Researcher: The target is a bacterial pyridoxamine 5'-phosphate oxidase N-terminal domain-containing protein, with this sequence: MTRAELLAFLRMHRLAVVSTVHGGAPQAAVVGIAVSDNLEIIFDTLTTSRKYQNLRADPHAALAIGWDAEQTAQVEGVADFPSGAEHAACKQVYFAAWPDGPTRETWPNIGYVRIRPNWARLSDFGAMPARIEEMTLP

The starting nanobody, numbered sequentially along its chain, is: QVQLVESGGGLVQAGGSLRLSCAASGSTSFLDFTGWYRQAPGKERELVAAIVTVSGEEYYADSVKGRFTISRDNAKNTVYLQMNSLKPEDTAVYYCAAVSDGRLPIYWGQGTQVTVSS

In silico complex, binder last:
Amino acid sequence: MTRAELLAFLRMHRLAVVSTVHGGAPQAAVVGIAVSDNLEIIFDTLTTSRKYQNLRADPHAALAIGWDAEQTAQVEGVADFPSGAEHAACKQVYFAAWPDGPTRETWPNIGYVRIRPNWARLSDFGAMPARIEEMTLP
Amino acid sequence: QVQLVESGGGLVQAGGSLRLSCAASGSTSFLDFTGWYRQAPGKERELVAAIVTVSGEEYYADSVKGRFTISRDNAKNTVYLQMNSLKPEDTAVYYCAAVSDGRLPIYWGQGTQVTVSS
Repeated sequence: MTRAELLAFLRMHRLAVVSTVHGGAPQAAVVGIAVSDNLEIIFDTLTTSRKYQNLRADPHAALAIGWDAEQTAQVEGVADFPSGAEHAACKQVYFAAWPDGPTRETWPNIGYVRIRPNWARLSDFGAMPARIEEMTLP
Repeated sequence: QVQLVESGGGLVQAGGSLRLSCAASGSTSFLDFTGWYRQAPGKERELVAAIVTVSGEEYYADSVKGRFTISRDNAKNTVYLQMNSLKPEDTAVYYCAAVSDGRLPIYWGQGTQVTVSS
């Protein structure tokens, strides 16, 4: 699997399940995602949400992306919260994927999370035999 | 399930005041904020004011700061928008909206017309 193949698969999907940690326990939520050319995964959420607070305390995250057609991606990575020029760049990526992004930007307590992947798996159970491809990212 | 019903719209002269009400039926404790949007003809809906469910923090669009006040009465499950010093550019359909985090649907009211004559 190449980086380009992973990027193409992730960009075919608009939703992800993000898993976060609270006091050692997992929690999950559905988020709308956008993926940069550098495979960074960006979503918006309210800064008062459990997922946002969890990632502020422990930035480790796992995502499941895509679950149709017997194919799925699993991504593990580390969250950060861009500021300045990086914040603007992340918003541009998010708005390109989500046309209502500029409207949502006016919501009280809106924030943006960037997941920087360090590991991914693409699974295709429709193939014979099943294909499972992994990669470590930078 | 949440249903939102707006009232209090109407015709008013510039410089006048109106108070909009948004009565909610059902539990609102799961919402992150309740707010007012407006839509003028040919324009996109814009958020005008919001009140955060947990903290009660108030947010206002720059165009209405100092003129509009959002408030709520938890006993009546109702959110209000007091609109003072109204201008012709405030003319729009005003919608109550209830919002939860993520990509969940926004709950919308039916809208109430506000018309400000010069």

Modeller: All structures and effects here come from computation, not from experiment.

Researcher: What happens if we change the binder's aspartate 32 to isoleucine and phenylalanine 33 to leucine, both in CDR1?

Modeller: Predicted binding is much weaker. In the starting design, Asp32 rests against the target's Leu46, and Phe33 against its Trp107 and Pro108. The variant has no reliable docked position, so neither mutation can be singled out.

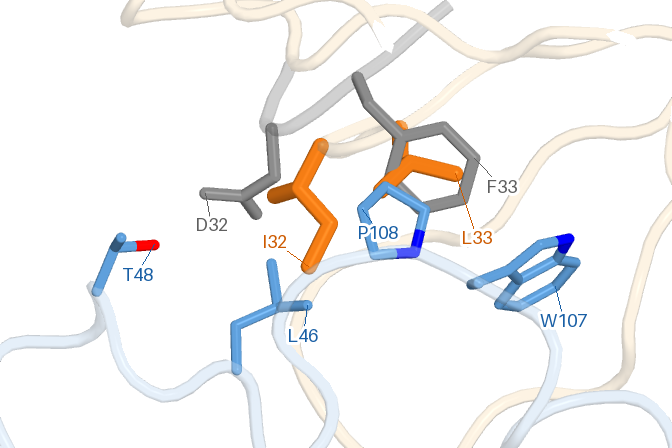
Asp32 to Ile and Phe33 to Leu near target Leu46, Trp107 and Pro108, with old side chains gray, new ones orange and target residues blue. In every panel, a dashed line is a polar contact in that particular model; the description keeps to bonds found in a majority of the models.

Researcher: And alanine 50 to aspartate with valine 52 to threonine, in CDR2?

Modeller: That pair is predicted to be strongly deleterious. Both original side chains lie against the target's Pro108, and the variant finds no convincing pose. Putting a charge and a hydroxyl beside a nonpolar proline ring may be costly.

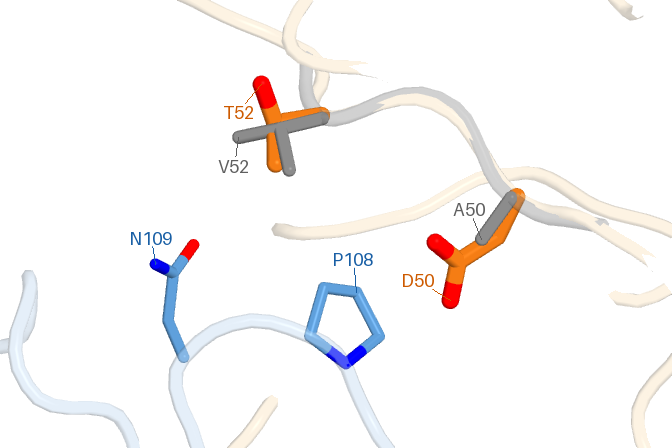
Ala50 to Asp and Val52 to Thr, overlaid on the earlier pose near target Pro108 and Asn109.

Researcher: In CDR3, what about valine 99 to leucine and leucine 104 to histidine?

Modeller: This variant is predicted to bind better and becomes the baseline. Leu99 touches the target's Trp107, as valine did. Leu104 had no lasting contact, whereas histidine hydrogen-bonds to the target's Tyr94 and Asp100 and packs against Trp98 and Arg104. A ring with polar nitrogens plausibly suits that mixed aromatic and charged surface. The pose also shifts, with the binder's Phe33 reaching Leu46 and leaving Pro108, so the credit cannot go to histidine alone.

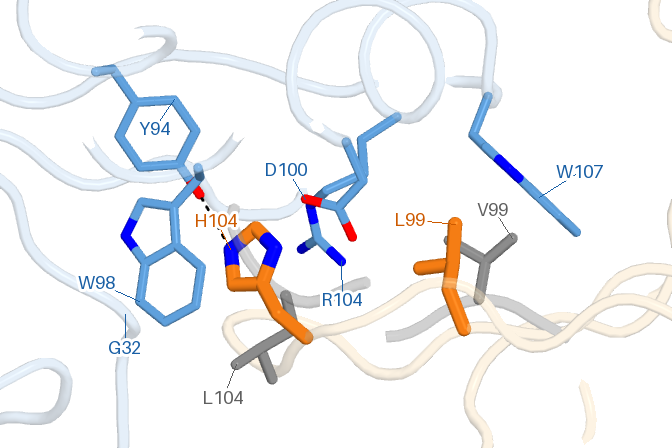
Leu104 to His and Val99 to Leu near target Tyr94, Trp98, Asp100 and Trp107, with the old binder overlaid on the new pose.

Researcher: From there, how does phenylalanine 33 to leucine fare with glycine 102 to aspartate?

Modeller: It is predicted to impair binding severely, leaving no dependable pose. In the baseline, Phe33 touches the target's Leu46 and Trp107, and Gly102 forms a backbone-to-backbone hydrogen bond with the target's Gly32. Such a close approach may leave little room for a charged side chain.

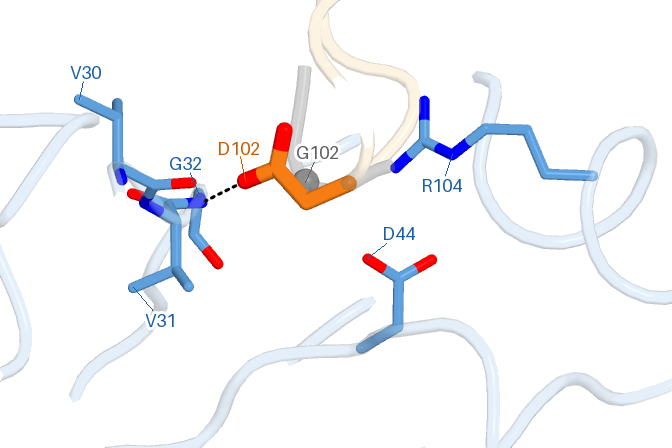
Gly102 to Asp near target Val30, Gly32, Asp44 and Arg104.

Researcher: Suppose phenylalanine 33 to leucine comes with threonine 53 to valine.

Modeller: Predicted binding is far weaker, and the binder cannot be placed with confidence. Thr53, in CDR2, has no persistent target contact, so any effect of removing its hydroxyl is probably indirect.

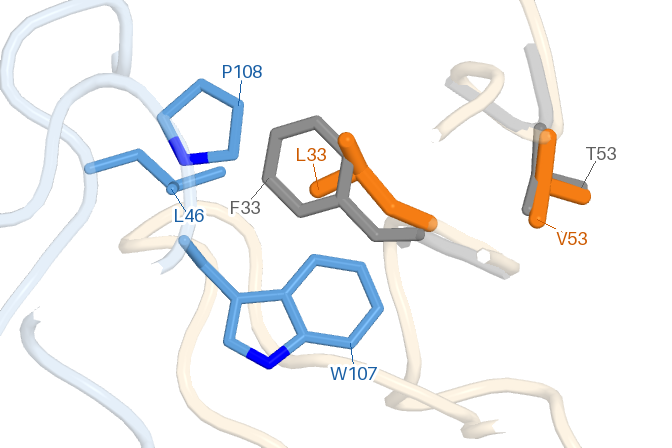
Phe33 to Leu and Thr53 to Val, overlaid on the earlier pose near target Leu46, Trp107 and Pro108.

Researcher: And phenylalanine 33 to leucine with valine 54 to glycine?

Modeller: This too is predicted to bind much worse, without a trustworthy pose. Val54 makes no regular contact with the target. Glycine could loosen CDR2, but the contacts do not settle the cause.

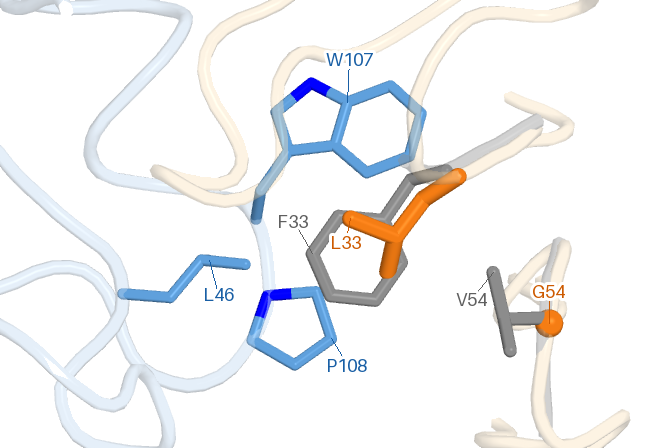
Phe33 to Leu and Val54 to Gly, superimposed on the earlier pose beside target Leu46, Trp107 and Pro108.

Researcher: What about proline 105 to arginine and isoleucine 106 to threonine, in CDR3?

Modeller: Predicted binding is stronger, and both mutations enter the baseline. Pro105 only grazed the target's Asp100, and arginine only grazes its Arg104. Ile106 packed against the target's Asp100, Thr103 and Arg104, while threonine makes little contact. Several CDR3 backbone hydrogen bonds disappear, but the binder's Phe33 regains Pro108, Leu47 regains the target's Thr106, and His104 reaches its Gly32. The benefit may come from the loop settling differently, since the new side chains themselves touch so little.

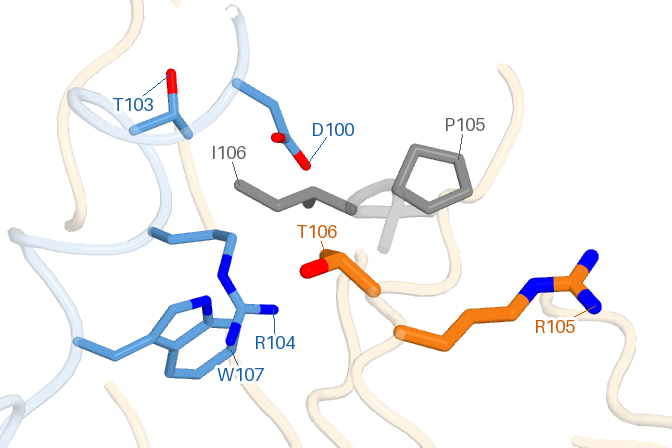
Ile106 to Thr and Pro105 to Arg near target Asp100, Thr103, Arg104 and Trp107.

Researcher: How do tyrosine 59 to tryptophan and leucine 99 to tyrosine compare?

Modeller: They are predicted to impair binding greatly. Tyr59, in CDR2, packs against the target's Pro108 and hydrogen-bonds to Asn109. Tryptophan keeps Pro108 and reaches the target's Thr106, but loses that bond. Tyr99 still touches Trp107 and adds Arg104, yet the binder's Tyr37 and Leu47 lose their contacts with Thr106. The larger rings may push the neighbouring surfaces apart.

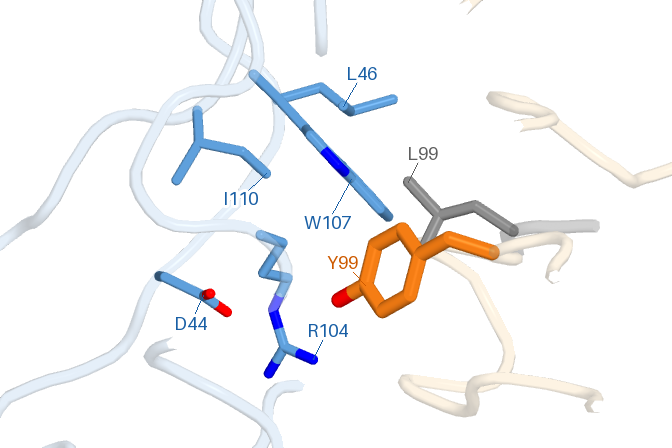
Leu99 to Tyr among target Asp44, Leu46, Arg104, Trp107 and Ile110.

Researcher: And alanine 50 to phenylalanine with leucine 99 to isoleucine?

Modeller: The variant is predicted to bind far worse. Phe50 touches the target's Trp107 and Pro108 just as alanine did, and Ile99 keeps Trp107. However, the binder's Phe33, Tyr37 and Leu47 all stop packing against that tryptophan. Extra bulk at 50 or branching near the backbone at 99 could distort the pocket around it.

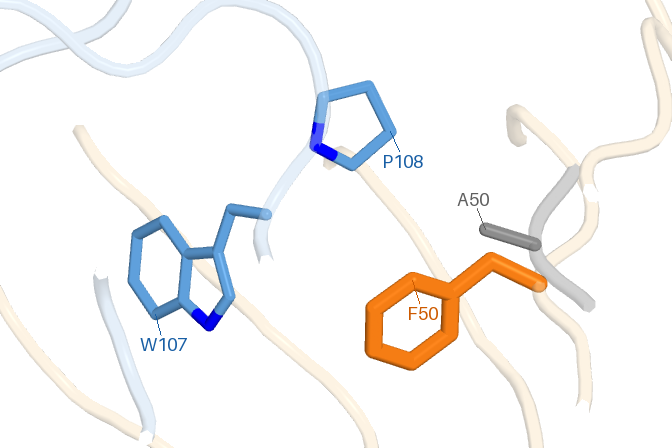
Ala50 to Phe beside target Trp107 and Pro108.

Researcher: What does glycine 35 to serine do alongside tyrosine 59 to lysine?

Modeller: Together they are predicted to be highly deleterious. Gly35, in CDR1, just brushes the target's Trp107, and serine makes no stable contact. Lysine trades the Pro108 packing and Asn109 hydrogen bond for a bond to the backbone of the target's Thr106. The binder's Val52 reaches Pro108, but Leu47, Ala50 and Ala97 lose Trp107, again suggesting a disturbed pocket.

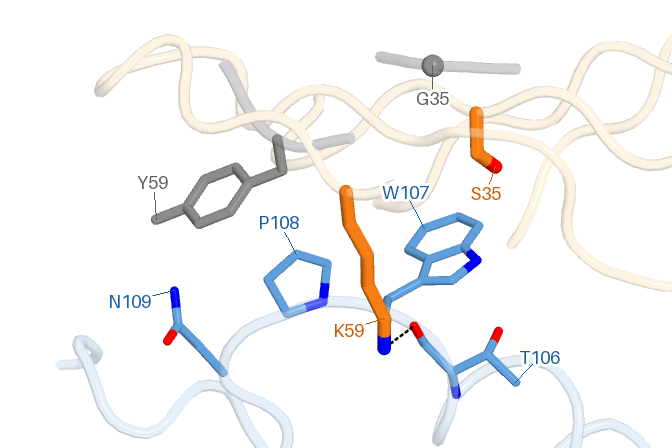
Tyr59 to Lys and Gly35 to Ser near target Thr106, Trp107, Pro108 and Asn109.

Researcher: How about phenylalanine 33 to leucine with threonine 34 to serine?

Modeller: This pair is predicted to be neutral, so the baseline stays. Leucine retains the phenylalanine's contacts with the target's Leu46, Trp107 and Pro108, and serine skims Trp107 as threonine did. The binder's Leu99 also reaches Leu46. Position 33 apparently needs no aromatic ring here, so the earlier losses with leucine may reflect its partner mutations or the earlier baselines.

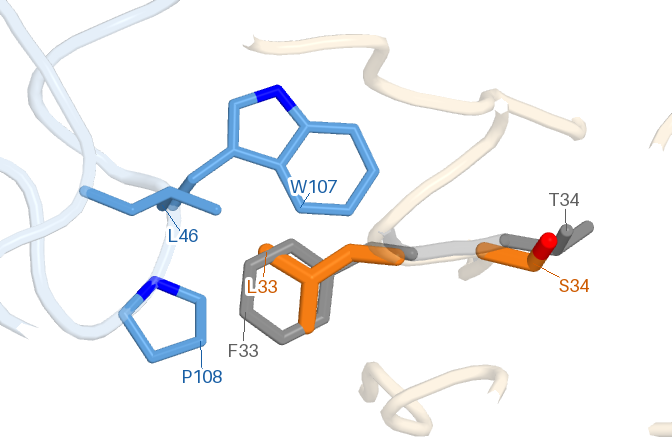
Phe33 to Leu and Thr34 to Ser near target Leu46, Trp107 and Pro108.

Researcher: What about aspartate 32 to proline and arginine 105 to lysine?

Modeller: Predicted binding is much weaker, and no credible pose emerges. Asp32 lay against the target's Leu46, while Arg105 hardly touched the target. Lysine preserves the charge, so proline's restriction of the CDR1 backbone is the likelier cause, though it is not isolated.

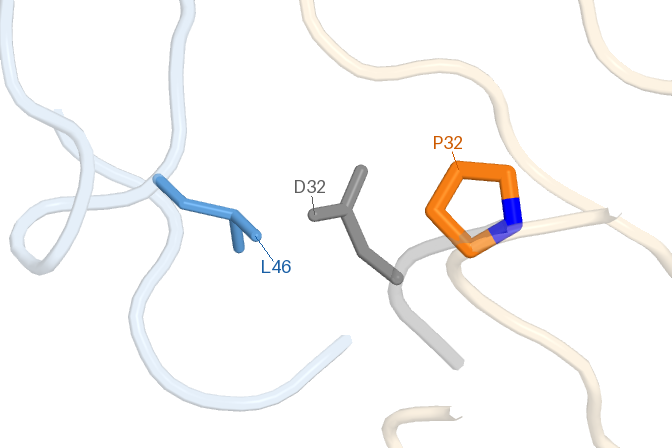
Asp32 to Pro beside target Leu46.

Researcher: And aspartate 32 to glycine with aspartate 101 to phenylalanine?

Modeller: That is predicted to impair binding sharply, with the pose left uncertain. Glycine removes the side chain that meets the target's Leu46. Asp101, in CDR3, sits near the like charge of the target's Asp44, but forms a salt bridge with Lys51 and hydrogen bonds to Thr45 and the Leu46 backbone. Phenylalanine's ring can replace none of those bonds.

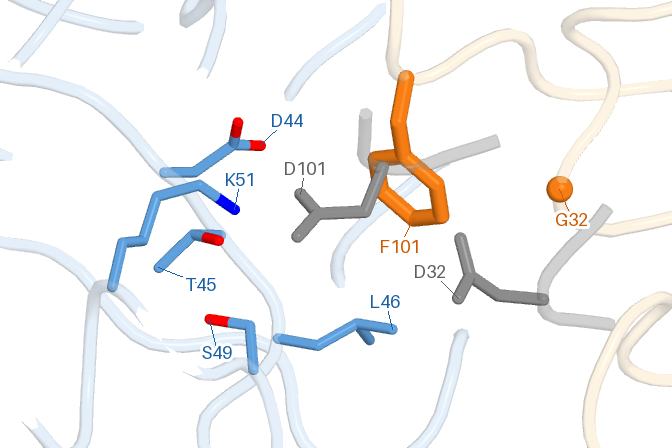
Asp101 to Phe and Asp32 to Gly near target Asp44, Thr45, Leu46 and Lys51.

Researcher: How does phenylalanine 33 to valine fare with aspartate 101 to tryptophan?

Modeller: It is predicted to bind far worse, again without a well-defined pose. Valine may be too short to span the target's Leu46, Trp107 and Pro108, and tryptophan puts an uncharged, bulky ring at the Lys51 site. Both variants lacking Asp101 suggest that its carboxylate matters, although each carries a second mutation.

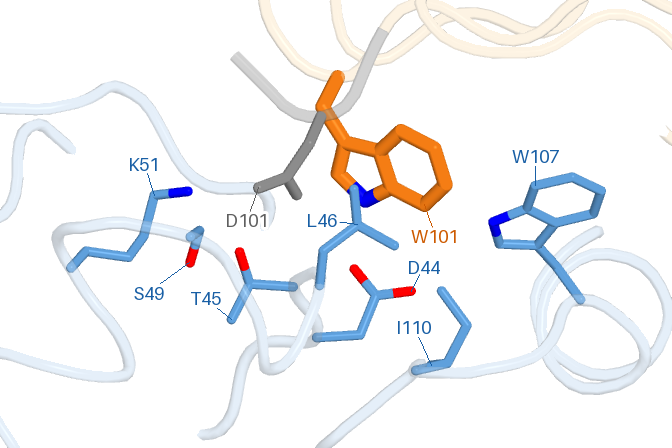
Asp101 to Trp near target Asp44, Thr45, Leu46 and Lys51.

Researcher: What about tyrosine 59 to histidine and leucine 99 to isoleucine?

Modeller: The combination is predicted to be strongly deleterious. The shorter histidine keeps the target's Pro108 but loses the hydrogen bond to Asn109. Ile99 still meets Trp107, while the binder's Leu47, Ala50 and Ala97 no longer do. All three replacements of Tyr59 forfeit the Asn109 bond, which points to a role for its hydroxyl.

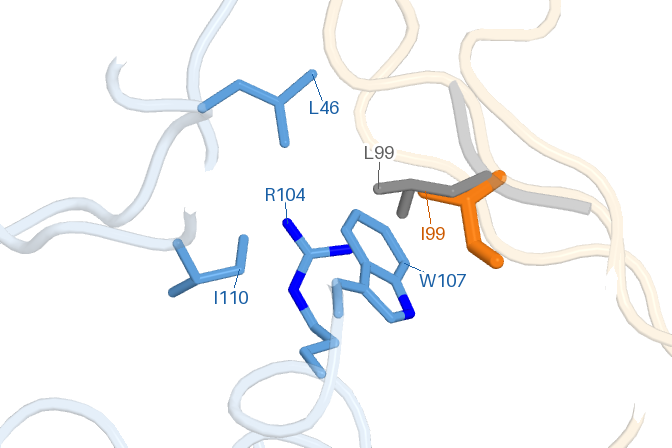
Leu99 to Ile near target Leu46, Arg104, Trp107 and Ile110.

Researcher: And phenylalanine 33 to leucine with valine 52 to glycine?

Modeller: These are predicted to improve binding, and both join the baseline. Leu33 keeps the target's Trp107 and Pro108 and gives up Leu46, which the binder's Leu99 now touches. Neither valine nor glycine at 52 has a consistent target contact here. Leu33 was neutral alongside Ser34, hinting that Gly52 contributes, but the contacts do not show how.

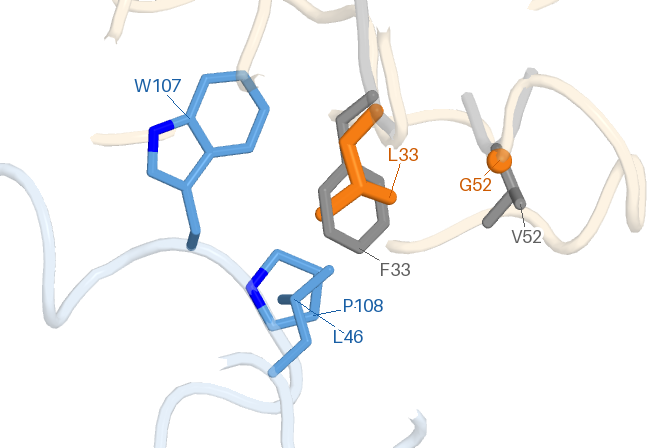
Phe33 to Leu and Val52 to Gly near target Leu46, Trp107 and Pro108.

Researcher: Which design is best overall?

Modeller: That last variant is, with a confidently modelled interface and far stronger predicted binding than the start. It carries Leu33, Gly52, Leu99, His104, Arg105 and Thr106: QVQLVESGGGLVQAGGSLRLSCAASGSTSFLDLTGWYRQAPGKERELVAAIGTVSGEEYYADSVKGRFTISRDNAKNTVYLQMNSLKPEDTAVYYCAALSDGRHRTYWGQGTQVTVSS

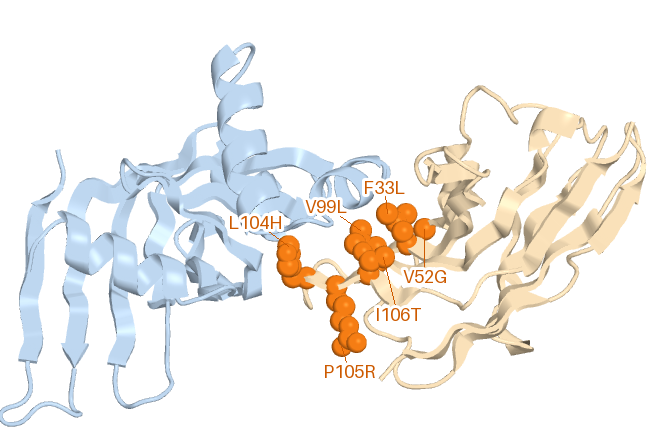
The final complex, with the target pale blue, the binder pale orange and side chains that differ from the start as orange spheres.

Researcher: What does this target want from a binder?

Modeller: The predictions favor a snug, largely nonpolar pocket for the target's Trp107 and Pro108. The binder supplies it with leucines at 33, 47 and 99, small alanines at 50 and 97, and framework Tyr37, which also hydrogen-bonds to the target. They favor tyrosine at 59 for Pro108 and Asn109, aspartate at 101 for Thr45, the Leu46 backbone and Lys51, and histidine at 104, which in the final model packs against Leu15, Gly32 and Trp98 and bonds to Tyr94 and Arg104.

Because mutations came in pairs, the warnings are tentative. The predictions argue against charge or bulk at binder position 50, tyrosine or isoleucine at 99, aromatic rings at 101, and replacing Asp32, Gly35, Tyr59 or Gly102.